Biochemist: The target is an archaeal DUF2240 family protein: MTSELEVALAQVFAKKGKGELAEKEFVFAASFDLRWFTPKEAQRLLDIGIESELLVLDGDKVKPTFDHRSVKAPSGYKPSPELLRSPTRPKGMFLKLVDKISAEKEVPAKKVISEVNTIQDRMGVETEVAVLIVARSYGIDVGKYLDEIEEGIATRYKKK
The starting minibinder is: PSLLRLIARAAGRRARDFIPEETRERLEEVAEERAEEGNTDLEELSDELREVLESDENVTPRGVNLFLNLFMARLVAAGMSQ

Structural biologist: All structures and outcomes here are computed, not measured.

Biochemist: Does the L42I, N65S, L66G, A73G variant outperform the starting design?

Structural biologist: No, it is predicted to bind far worse. Originally, binder N65 and L66 rest against target Y157, while L42 and A73 only graze the target. The variant has no reliable pose. Trimming the Y157 contacts and putting flexible glycines into helix 4 may both hurt.

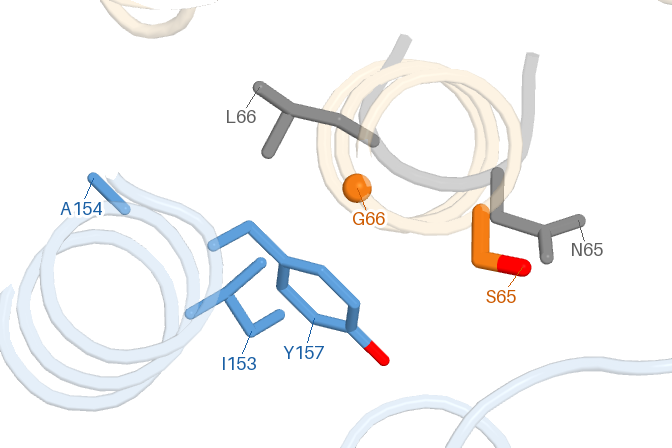
L66G and N65S near target I153, A154 and Y157, with old side chains gray, new ones orange and target residues blue. Throughout, dashed lines are the polar contacts of just the one model drawn; the text goes by what most predictions agree on, which may be fewer bonds.

Biochemist: Compare N65R, L66I, A73M, M80Y with the running best, still the starting design. Which binds more tightly?

Structural biologist: The running best, by a large predicted margin. Binder M73 presses against target L132, I149 and E150, where alanine hardly reached the surface. R65 gains a salt bridge to target D47, but the pose shifts, and binder R62 and R74 lose target R156 and L146, respectively. Position 73 may lack room for methionine.

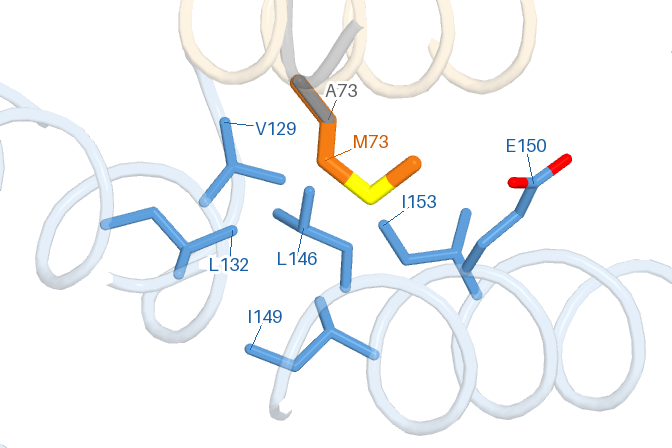
A73M near target L132, I149 and E150, with the old binder laid onto the new pose.

Biochemist: Following E51R, M72G, V76A, M80F, how does the binder compare?

Structural biologist: Its predicted binding is comparable. Binder G72 gives up methionine's packing on target M123 and V129, and F80 only brushes target R136. A76 keeps target L132 and I133, A73 settles against target V129, and position 51 stays uninvolved. The larger side chains at 72 and 76 seem dispensable.

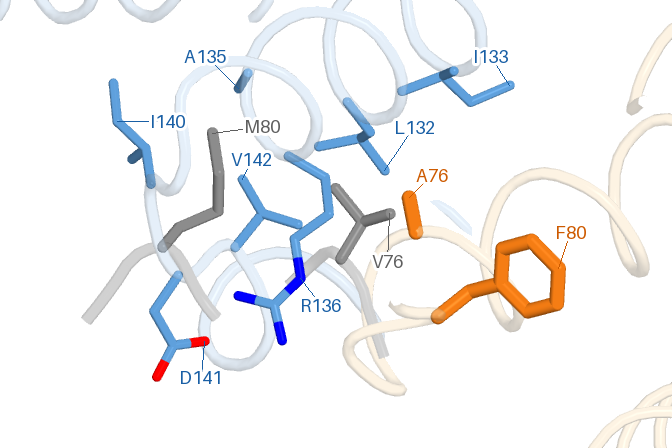
V76A and M80F near target L132, I133, R136 and I140.

Biochemist: Is it correct that R62Q, N69H, L70Y, M72A beats the running best?

Structural biologist: No, the prediction is far worse, with no dependable pose. Binder R62 normally hydrogen-bonds to the backbone of target R156 and Y157. N69 fits among target V125, E126, V129 and I153, bonding to the E126 backbone, and L70 lies against target E150. Shortening the arginine or crowding in rings could disrupt this arrangement.

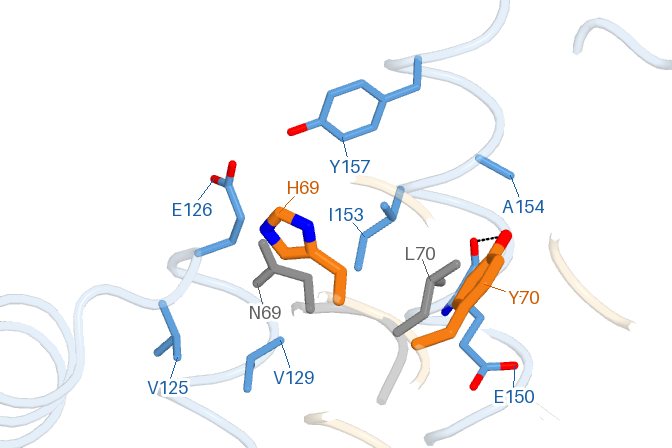
N69H and L70Y near target V125, E126, V129, E150 and I153.

Biochemist: Which binds more tightly, F18L, L42V, L66M, R74K or the running best?

Structural biologist: The running best, the model says. Binder M66 adds target A154 to its Y157 contact, while positions 18 and 42 remain marginal. K74 keeps arginine's salt bridge to target E150 but loses target L146, and binder R14 loses its E150 bridge. Charge alone may not replace arginine's reach.

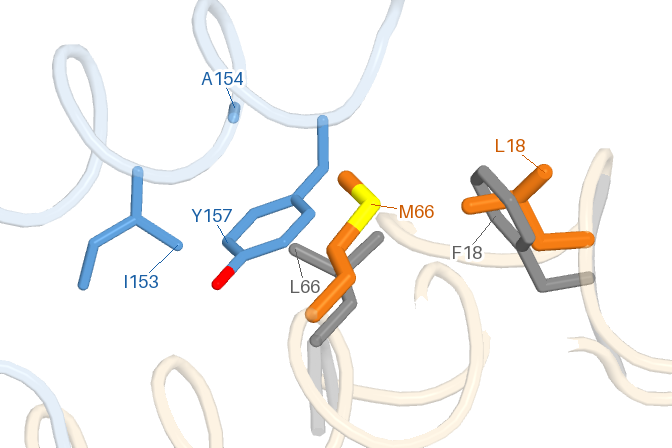
L66M and F18L near target I153, A154 and Y157.

Biochemist: How does the binder compare following V76A alone?

Structural biologist: It is predicted to bind better and becomes the running best. Valine packed against target L132, I133 and R136. Alanine keeps the hydrophobic pair, and binder A73 gains target V129, though binder E43 loses target M123. The smaller, helix-friendly residue probably lets helix 4 sit more snugly.

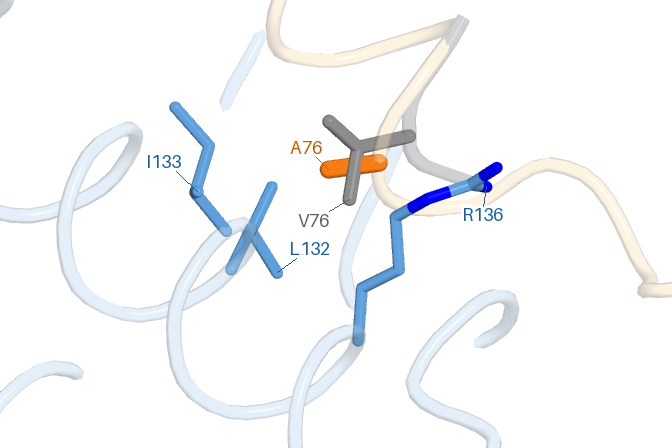
V76A near target L132, I133 and R136.

Biochemist: Does adding E43L, N69I, M72R, R74Y outperform that design?

Structural biologist: No, it is expected to bind far worse, and no pose is trustworthy. The mutations remove the groups forming salt bridges from binder E43 to target R122 and from binder R74 to target E150. Isoleucine also cannot make N69's side-chain hydrogen bond, and R72 brings charge toward hydrophobic target M123 and V125. Any of these could matter.

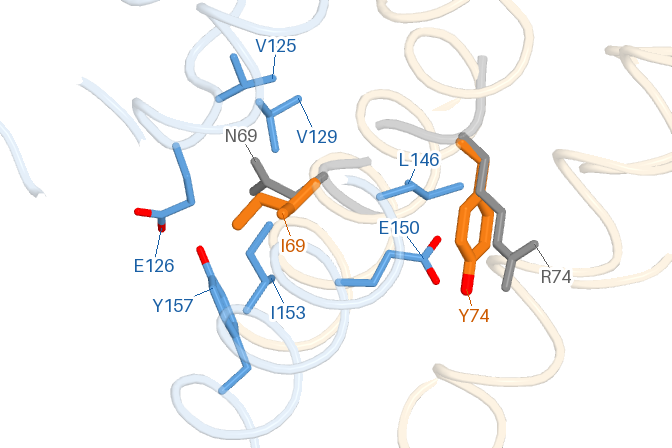
N69I and R74Y near target E126, V129, L146 and E150, with the variant laid onto the earlier design's pose.

Biochemist: Compare N58D with the running best. Which binds more tightly?

Structural biologist: Neither; they look equivalent in the predictions, so N58D is not kept. This binder loop position makes no lasting target contact as either residue. Elsewhere, binder G79 gains a backbone hydrogen bond to target R136, while binder E43 loses packing on target R122.

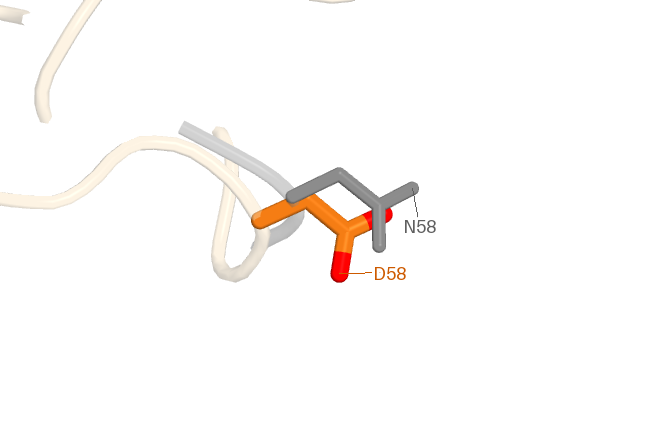
N58D, with no target residue close enough to be drawn.

Biochemist: Following S46E, R62F, M72F, R74Y, how does binding compare?

Structural biologist: It is predicted to be far worse. Binder F62 still lies against target Y157, but cannot make arginine's hydrogen bonds to the backbone of target R156, Y157 and K159. Y74 trades the salt bridge with target E150 for a hydrogen bond. Binder E46 and F72 contact target M123, apparently without compensating.

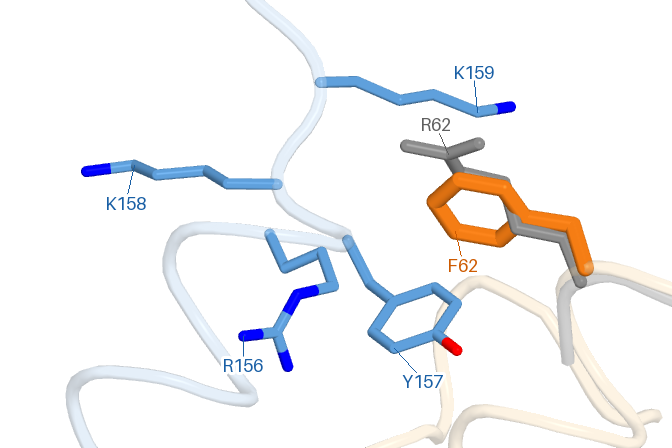
R62F near target R156, Y157, K158 and K159.

Biochemist: Does R16E, M72G, L75A, M80F outperform the running best?

Structural biologist: Yes, it is predicted to bind better, and all of these mutations carry forward. Binder G72 gives up packing on target M123 and V125, F80 skims target R136, and positions 16 and 75 stay out of contact. Meanwhile, binder L42 gains target I133, E43 regains target M123, and R50 bonds to that residue's backbone. Removing bulk may let helix 3 approach, though no mutation is isolated.

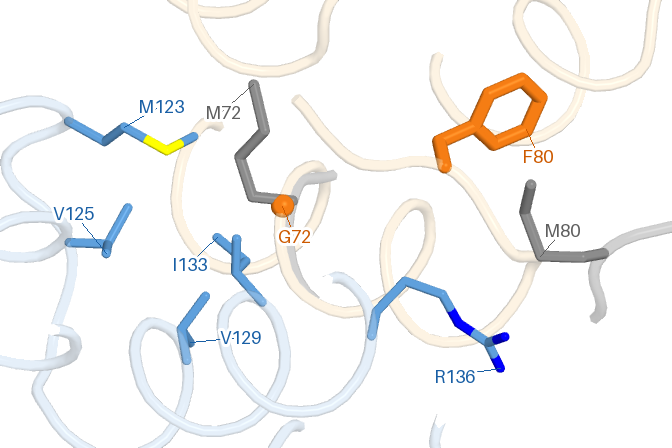
M72G and M80F near target M123, V125, V129, I133 and R136.

Biochemist: Which binds more tightly, S46A, L66D, G72A, A77W or the running best?

Structural biologist: The running best is predicted to. Binder D66 forms a salt bridge with target R156 but sits near negatively charged target E126. W77 adds target V142 to alanine's L146 contact. The pose shifts, costing binder L42 its packing, R50 its hydrogen bond and R62 its bond to target Y157. The new contacts seem to come at the expense of overall fit.

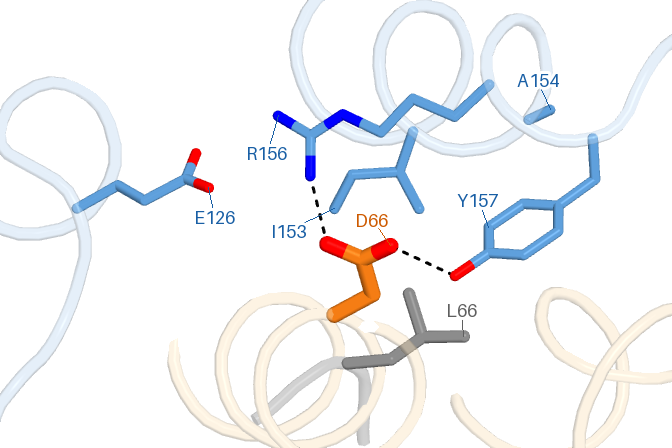
L66D near target E126, I153, R156 and Y157.

Biochemist: How does the binder compare following E36R, L45I, E51R, Q82N?

Structural biologist: Predicted binding improves, making this the running best. Binder positions 36, 45 and 51 have no persistent target contact before or after. N82 brushes target I119, M123 and I133, where glutamine brushed only I119, and binder R62 picks up a bond to the target K159 backbone. These small changes don't clearly explain the gain.

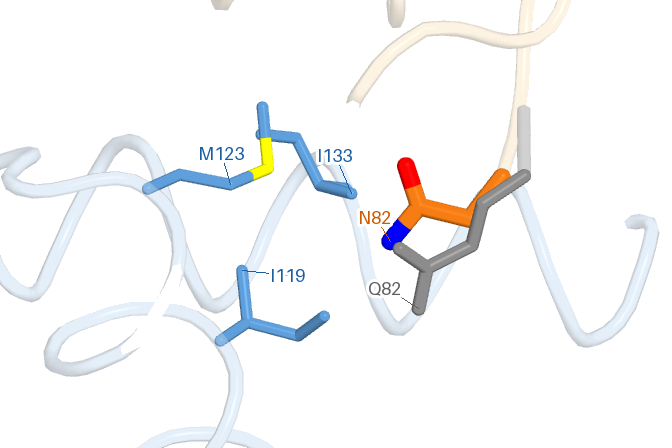
Q82N near target I119, M123 and I133.

Biochemist: Is it correct that R14G, L66I, N69D, R74M outperforms it?

Structural biologist: No, it underperforms in the model. Binder G14 loses the salt bridges to target E150 and E151, and M74 loses its bridge to E150, although binder R9 and R13 step in there. D69 keeps asparagine's contacts and pairs with target R156, but brings negative charge beside target E126. Poorer charge matching is a plausible cause.

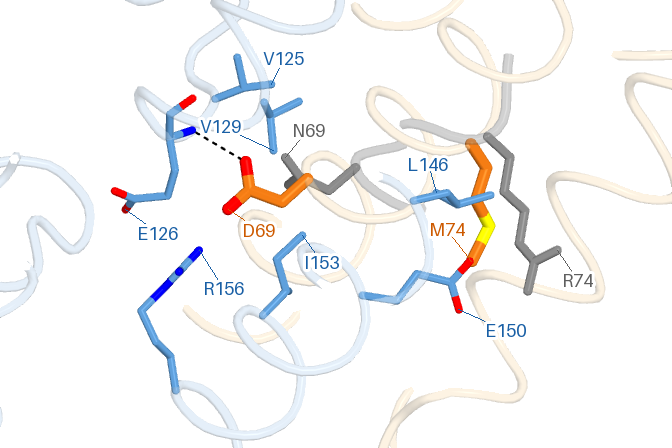
N69D and R74M near target E126, L146, E150 and R156.

Biochemist: Compare R14H, E43Y, R50V, L66Y with the running best. Which binds more tightly?

Structural biologist: The predictions favor the running best. Binder Y66 spreads across target I153, A154, Y157 and K158, and Y43 keeps glutamate's packing. But H14 loses arginine's salt bridges, and V50 loses the bond to the target M123 backbone. The extra aromatic surface apparently cannot offset those losses.

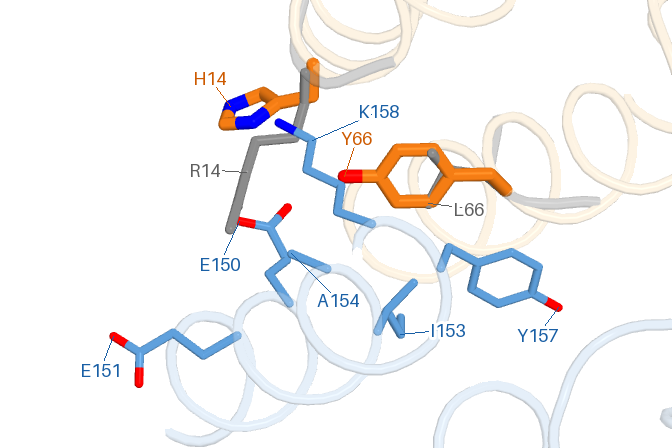
L66Y and R14H near target E150, E151, Y157 and K158.

Biochemist: Following L42F, L66M, N69Y, F80E, how does binding compare?

Structural biologist: It is predicted to be far worse, with no credible pose to inspect. Binder L42 had rested on target I133, and L66 on target Y157. Tyrosine may be too large for binder N69's niche beside target V125 and V129, but the other mutations could contribute.

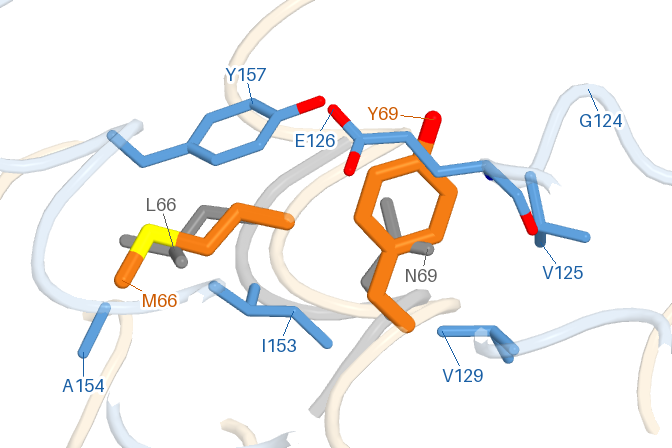
N69Y and L66M near target V125, E126, V129 and Y157.

Biochemist: Which design is best overall?

Structural biologist: The one carrying R16E, E36R, L45I, E51R, M72G, L75A, V76A, M80F and Q82N. It is predicted to bind far better than the start, with a confidently modelled interface. Its sequence is: PSLLRLIARAAGRRAEDFIPEETRERLEEVAEERAREGNTDLEEISDELRRVLESDENVTPRGVNLFLNLFGARAAAAGFSN

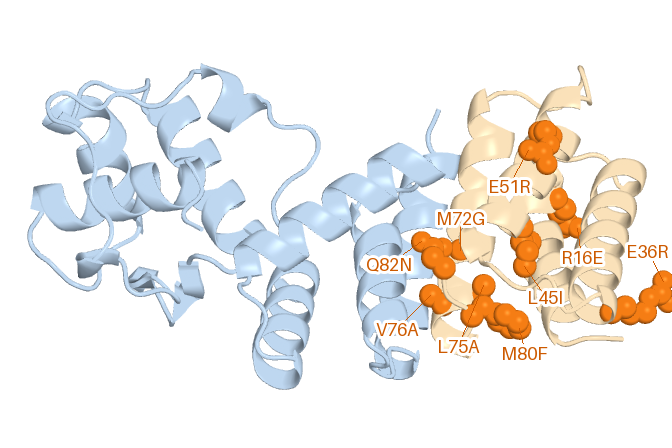
The final complex, with the target pale blue, the binder pale orange and side chains that differ from the start as orange spheres.

Biochemist: What does this target want from a binder?

Structural biologist: The predictions favor a close-fitting helix 4, with small residues at binder positions 72, 73, 76 and 77 facing target V129, L132, I133 and L146. Only V76A shows that benefit in isolation.

Around this patch, they favor binder R14 and R74 for the target's acidic E150 and E151 region, R62 for the backbone near target Y157, and compact, neutral N69 for the target E126 backbone. Binder N65 and L66 cover target Y157, and L70 rests against target E150. From helix 3, L42 meets target I133, while E43 and R50 engage target R122 and M123.

The predictions discourage bulk in the small positions, negative charge near target E126, and replacing N69 or the contacting arginines, although that evidence comes from combined mutations.